Scientist: A proline flanked by phenylalanines and acidic side chains marks this site on haloacid dehalogenase.

The target sequence is: MLADIAEKIQETFDAKDAAREEAYRRSREVVRACSAAIWGIHRGEFDEARALIESAARSLDEIKRTLAPHLDIYFGGFVEHAQQEYAEASIVYSVIRGENIPSPEDLGVEYAAYLGGLGDTVGELRRHALDLIREGHADDAFPFLDVMDEIYYTLMRFDYPDAITRGLRGKVDAARSLIERTRGDLVAAARR

Our 63-residue minibinder starts as: MTERQRRIVEAALERWREALRRYRREGSPESKAAMAAAYGEAKSILILYGVHVVDLVRVSRTA

Co-folded model of the target and the binder:
Amino acid sequence: MLADIAEKIQETFDAKDAAREEAYRRSREVVRACSAAIWGIHRGEFDEARALIESAARSLDEIKRTLAPHLDIYFGGFVEHAQQEYAEASIVYSVIRGENIPSPEDLGVEYAAYLGGLGDTVGELRRHALDLIREGHADDAFPFLDVMDEIYYTLMRFDYPDAITRGLRGKVDAARSLIERTRGDLVAAARR
Amino acid sequence: MTERQRRIVEAALERWREALRRYRREGSPESKAAMAAAYGEAKSILILYGVHVVDLVRVSRTA
């Protein structure tokens, strides 16, 4: 009786462990692709960056299929982190291209991951604005500052415990500081 | 957003696009001031009608 019970439990845990290992491996691929995409975006390599983001999207779809029977693993943390990186890369791409910002539903990501990615976008837009300043195009950077402001005010609405928003407050505080530093940099550079 | 509001938004973005193109050609203090004024007007109109400010990026890229 206990041997039969143990064998049935082992079959379930063996399947769950195999699904977890595969999903974790793919989640690392997503994170690497998104990091490379952001690097490419800042270098103006938009076709390559889009291909990396699309590859990340396909890998996230596969993770969802693999973990569908294992929601405890799906919500364990590493999927949310990969989704946050994917949201950031997708939003950064869209903003720098002057395209509409995708919704969480467009991306197929959880809301907390989306908001975290949206918050992390502020730092990448500051980097882009600084690049424009170094290239002698400071006046072209003001629209990006205004997008950073819009993101900040959007995120201010979400006054919930960290158990729900997964550390969003820290990102909002960081975004405010980055925006003020970027505003000062742009005003100083544009005066010339 | 109504059709009238859409036309107001489009007109403001177009005025900024034209002022930005002029400033990029001339680089004068007058053209810079005109560009800054058109930008401020466009931004205010986008905010007034709830249009996302990423459209300012689009205009800047395509001007």

How do they meet?

Colleague: The binder's Y39, L56 and V57 surround that proline, target P143, while polar side chains reach target D139, D140, D146 and E150. All structures and outcomes here come from computation, not from binding measurements. Each candidate modifies the baseline, the best design so far.

Scientist: Take Y23H, K43A and R61K. In the binder, Y23 on helix 1 hydrogen-bonds to target D139, K43 on helix 2 salt-bridges to D146, and R61 on helix 3 lies against target R97.

Colleague: Together they are computed to be unfavorable. K61 gains a hydrogen bond to the target's I96 backbone, but H23 and A43 hardly reach their aspartates, and binder H52 loses its bond to E150. Those losses probably outweigh the gain.

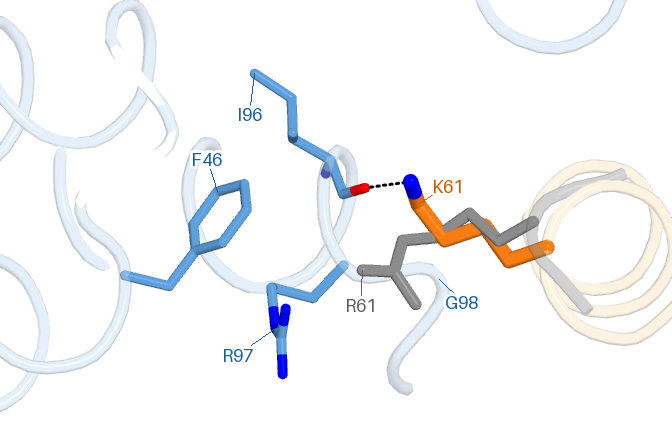
R61K near target I96 and R97, with the old side chain gray, the new one orange and target residues blue. These views use one predicted model apiece and draw its polar contacts as dashes; the discussion ignores those that don't recur across predictions.

Scientist: What about K32Y? This helix 2 lysine pairs with target D139 and hydrogen-bonds to the A190 backbone.

Colleague: That replacement is computed to be strongly unfavorable. Tyrosine rests against D139 but makes neither bond, suggesting that contact cannot substitute for charge.

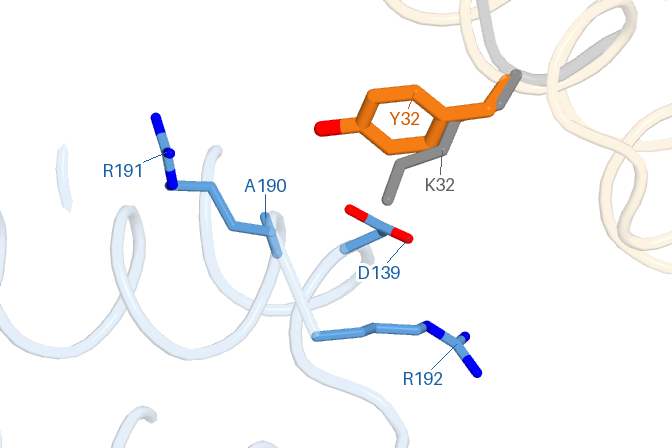
K32Y beside target D139 and A190.

Scientist: And S60L, where the helix 3 serine just grazes target D140 and P143?

Colleague: It is computed to be neutral, so serine stays. Leucine settles against target D140 and F144; perhaps covering an acid offsets the added nonpolar contact.

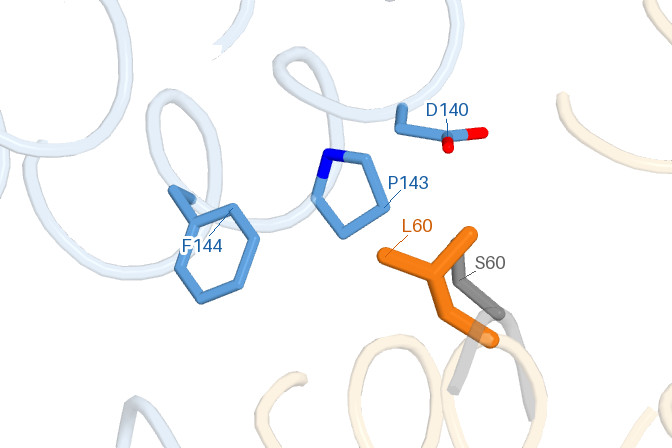
S60L with target D140, P143 and F144.

Scientist: Consider R24M, K32R and R58N. Binder R24 and K32 form salt bridges with D140 and D139, respectively, while R58 leans on target loop residue G98.

Colleague: The set is computed to be highly unfavorable, with no reliable placement of the binder. Losing R24's charge may contribute, but no contacts are available to check.

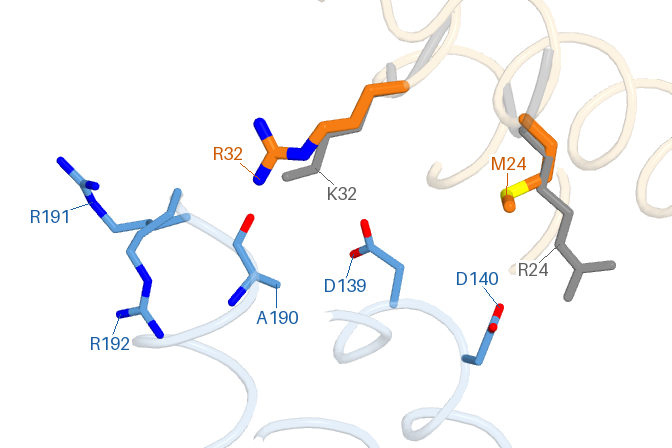
K32R and R24M laid onto the earlier pose, near target D139 and D140.

Scientist: Suppose K32R comes with L20Y and K43R. Binder L20 has no consistent partner, and the lysines pair with D139 and D146.

Colleague: This is computed to be markedly unfavorable. Both arginines keep the salt bridges, and Y20 hydrogen-bonds to D140, while R24 loses its bridge there. Tyrosine might displace R24, though no single replacement can be blamed.

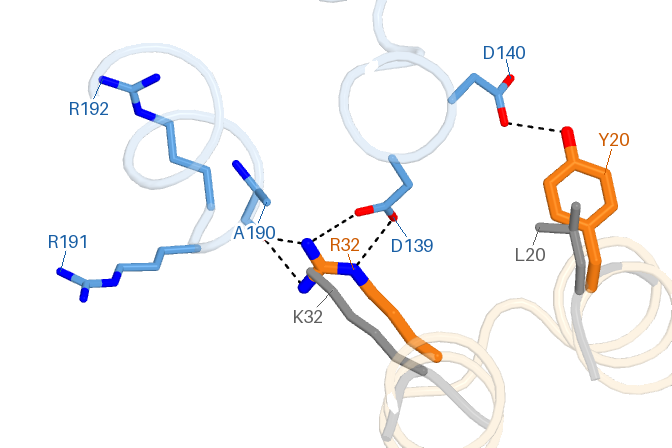
K32R and L20Y near target D139, D140 and A190.

Scientist: How about Y39F, V54T and V57A? Binder Y39 covers target F142 and P143, hydrogen-bonding to the F142 backbone and D146. V54 touches target G98 and E99, and V57 touches G98, P143 and F144.

Colleague: They are computed to be very unfavorable, leaving the binding geometry uncertain. Removing the tyrosine hydroxyl and reducing nonpolar surface could both hurt.

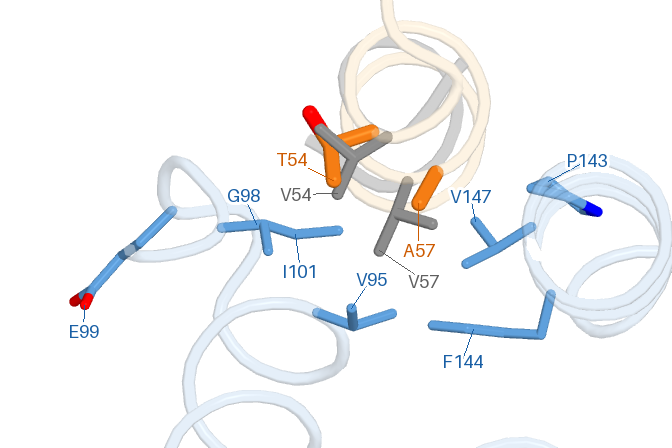
V57A and V54T with target G98, E99, P143 and F144.

Scientist: What if K32L replaces the lysine linking target D139 and A190?

Colleague: Leucine is computed to be strongly unfavorable. It finds no lasting contact and, like tyrosine, lacks the positive charge this spot appears to need.

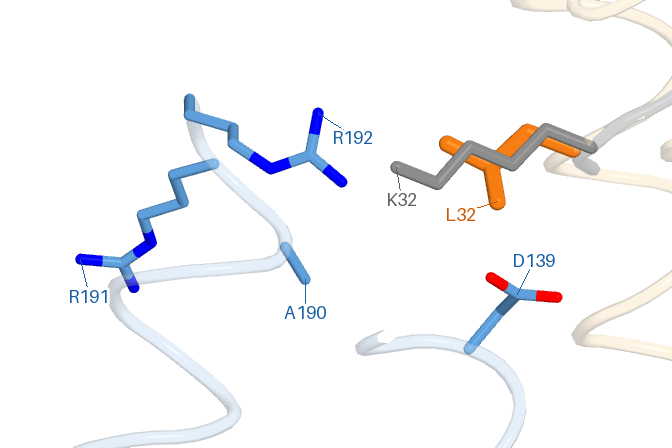
K32L near target D139 and A190.

Scientist: And L56E, at the helix 3 leucine resting on P143?

Colleague: It is computed to be highly unfavorable, and no dependable pose emerges. A carboxylate probably suits neither the nonpolar proline ring nor nearby D146.

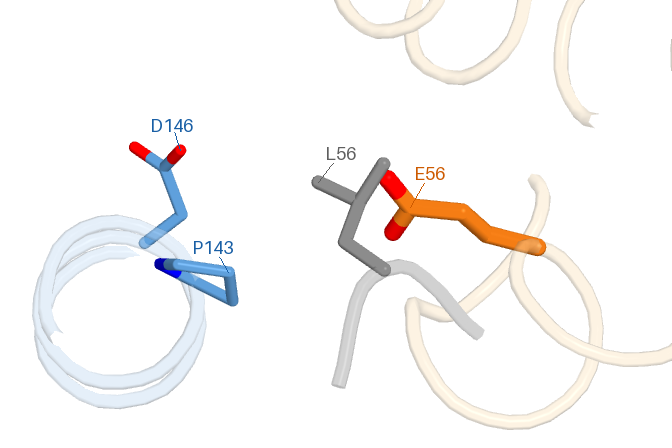
L56E overlaid on the earlier pose, beside target P143 and D146.

Scientist: Try R24H, Y39K and V53Y. Binder R24 pairs with D140 and Y39 covers F142 and P143. V53 nestles against target D146, V147 and E150, its backbone bonding to E150.

Colleague: The combination is computed to be severely unfavorable, without a trustworthy arrangement. Possible causes include the lost salt bridge, the missing ring at 39 and crowding at 53.

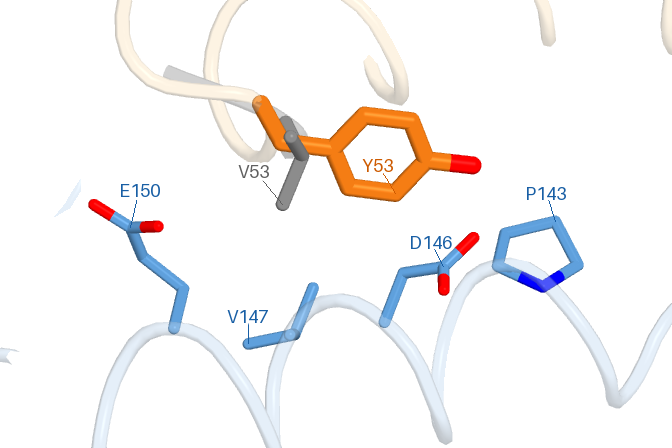
V53Y among target P143, D146, V147 and E150.

Scientist: What of Y39V, L56A and R61L? The first two positions touch P143, and the third touches R97.

Colleague: These are computed to be very unfavorable, and the binder's position is unresolved. Shrinking two side chains may leave the proline poorly covered.

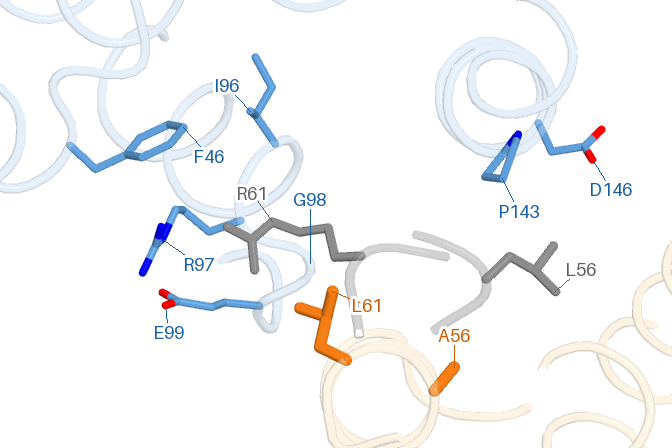
R61L and L56A on the earlier pose, with target R97 and P143.

Scientist: Then L20E, V54D and L56P? Binder L20 lacks a regular contact, V54 meets G98 and E99, and L56 meets P143.

Colleague: That candidate is computed to be strongly unfavorable, with no convincing docking. The added acids may repel this acidic surface, and proline could distort helix 3.

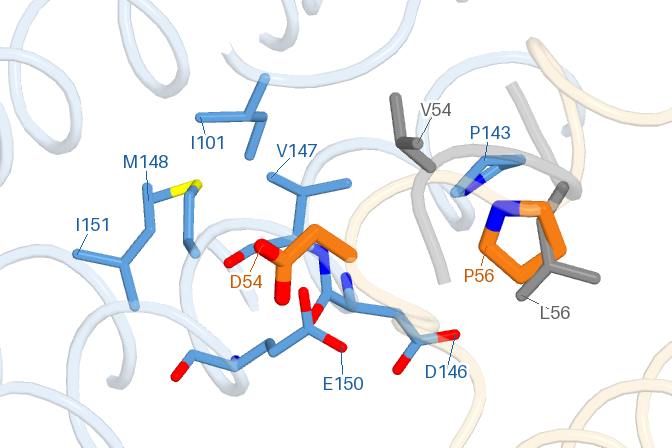
V54D and L56P superimposed on the earlier pose, near target P143, V147 and E150.

Scientist: How do Y39I, L56W and R61H fare, changing two contacts with P143 and one with R97?

Colleague: They are computed to be markedly unfavorable, and their contacts cannot be assigned. Isoleucine lacks tyrosine's hydroxyl, and tryptophan might be too bulky.

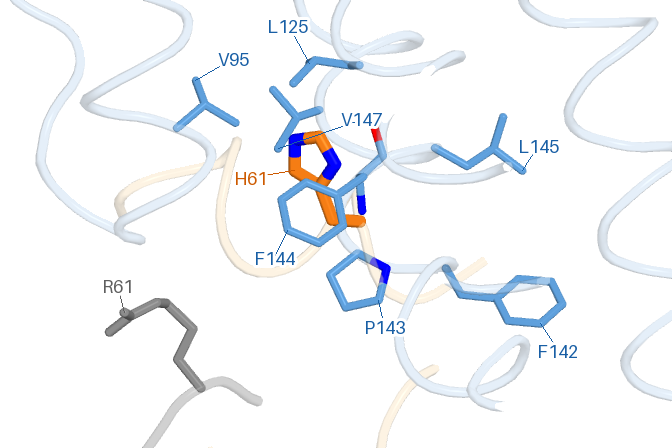
R61H laid onto the earlier pose, with target F142, P143 and F144.

Scientist: What happens with V51N, in the binder loop that skims E150?

Colleague: It is computed to be highly unfavorable. Asparagine skims E150 too, so the contacts don't explain the result.

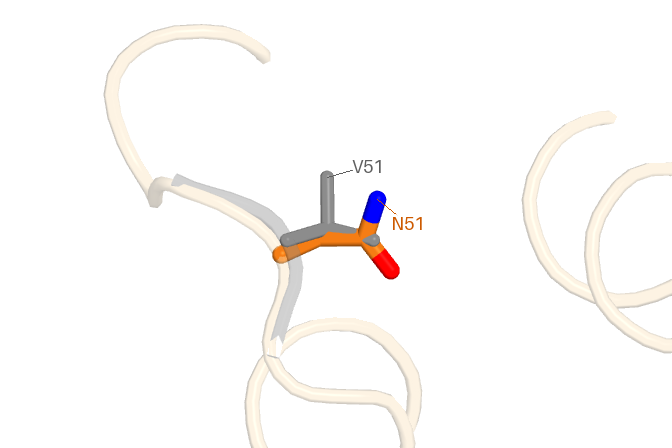
V51N, with no target residue close enough to draw.

Scientist: And V54A, L56I and R61K, at positions touching target G98 and E99, P143, and R97, respectively?

Colleague: Though chemically conservative, they are computed to be very unfavorable, yielding no credible pose. Helix 3 may depend on precise side-chain shapes.

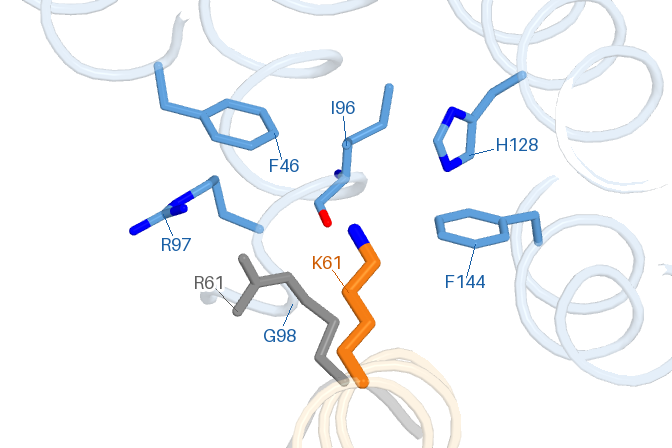
R61K overlaid on the earlier pose, near target I96, R97 and G98.

Scientist: What about H52S? This binder loop histidine hydrogen-bonds to E150.

Colleague: Serine is computed to be favorable and enters the baseline. The hydrogen bond persists, so contacts alone offer no explanation. A small hydroxyl side chain may better suit the start of helix 3.

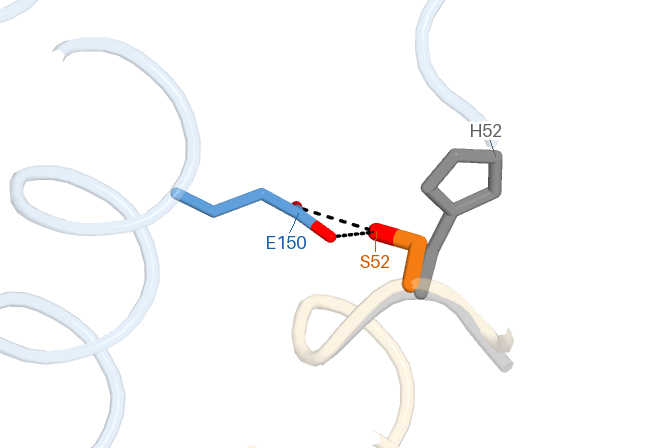
H52S beside target E150.

Scientist: On that baseline, what does A36R do? The helix 2 alanine has no stable target contact.

Colleague: It is computed to be neutral and is not kept. Arginine salt-bridges to D139 and bonds to the A190 backbone, but binder Y23 loses its bond to D139, possibly an even trade.

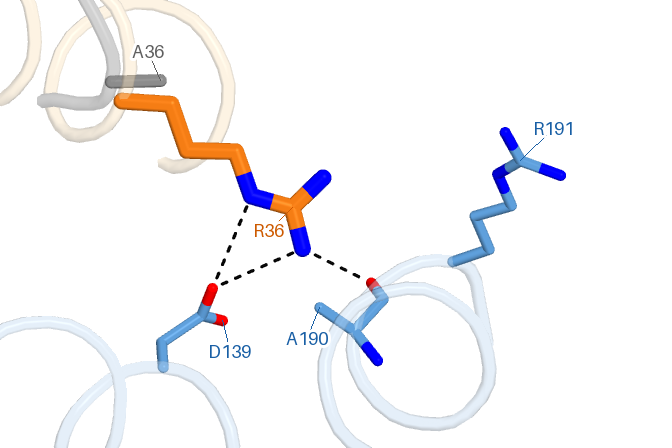
A36R with target D139 and A190.

Scientist: Suppose A36R joins S60L and R61I. Binder A36 lacks a partner and S60 grazes D140 and P143. R61 lies against like-charged R97 and, in this baseline, bonds to its backbone.

Colleague: The trio is computed to be favorable and is carried forward. R36 engages D139 and A190, L60 meets D140 and F144, and I61 rests on R97. Binder R58 gains hydrogen bonds to target N100 and the G98 backbone, while Y23 loses its bond to D139, R24 to D140 and K32 to A190. Relieving repulsion at R97 may help, since A36R and S60L are each neutral alone, but R61I is never isolated and the three could cooperate.

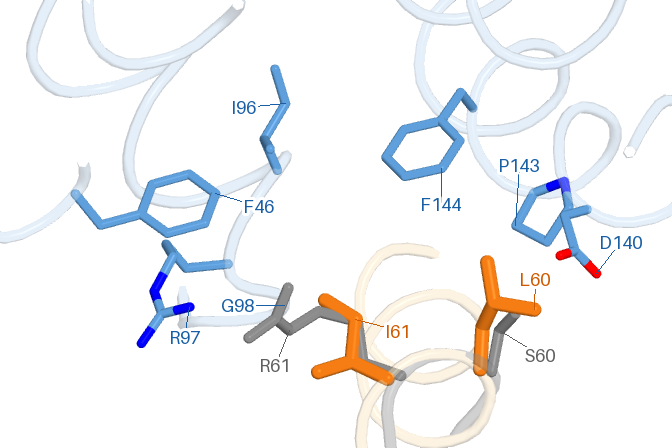
R61I and S60L near target R97, D140 and F144.

Scientist: And Q5E? This glutamine on the binder's helix 1 makes no sustained contact with the target.

Colleague: The replacement is computed to be neutral, so the baseline keeps glutamine. Glutamate finds no steady partner either, and its charge probably lies too far from the interface to matter.

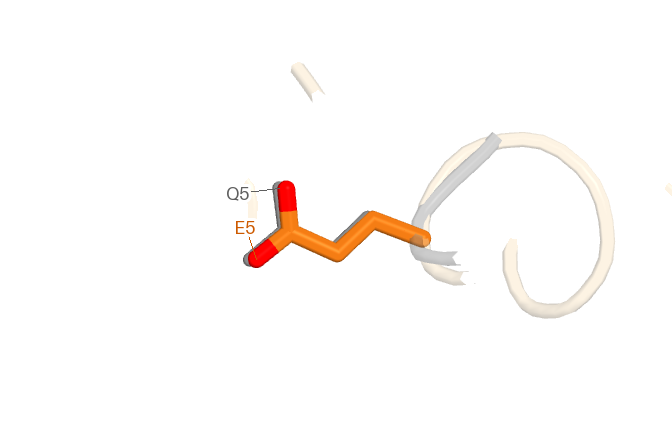
Q5E, with no target residue near enough to be shown.

Scientist: Which design is best overall?

Colleague: The one carrying A36R, H52S, S60L and R61I. It is computed to be far more favorable than the start, with a confidently predicted interface.

Its sequence is: MTERQRRIVEAALERWREALRRYRREGSPESKAAMRAAYGEAKSILILYGVSVVDLVRVLITA

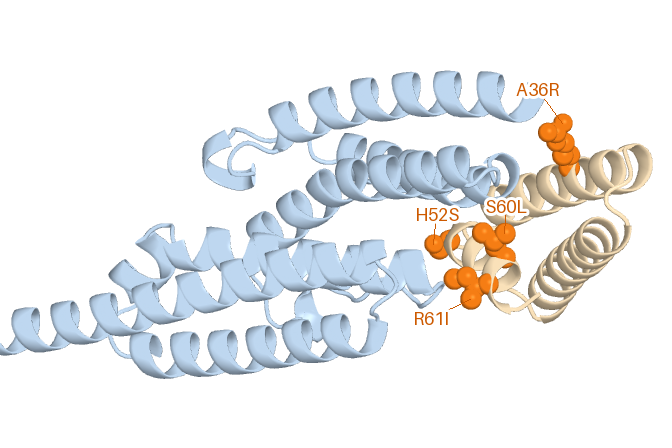
The final complex, with the target pale blue, the binder pale orange and side chains changed from the start as orange spheres.

Scientist: So what does this target want from a binder?

Colleague: The predictions favor positive side chains facing its acids: binder K32 and R36 at D139, and K43 at D146. At the center they favor Y39, whose ring covers P143 while its hydroxyl makes hydrogen bonds. Serine at binder position 52 and the V53 backbone serve E150.

Along helix 3, they favor compact valines at 53, 54 and 57 against the patch around target G98, P143 and V147. Nonpolar L60 and I61 extend the contact to F144 and R97, while R58 bonds to the target loop.

They argue against leucine or tyrosine at binder position 32, glutamate at 56 and asparagine at 51. Replacing Y39 or the helix 3 valines also looks risky, although that evidence comes only from combined replacements.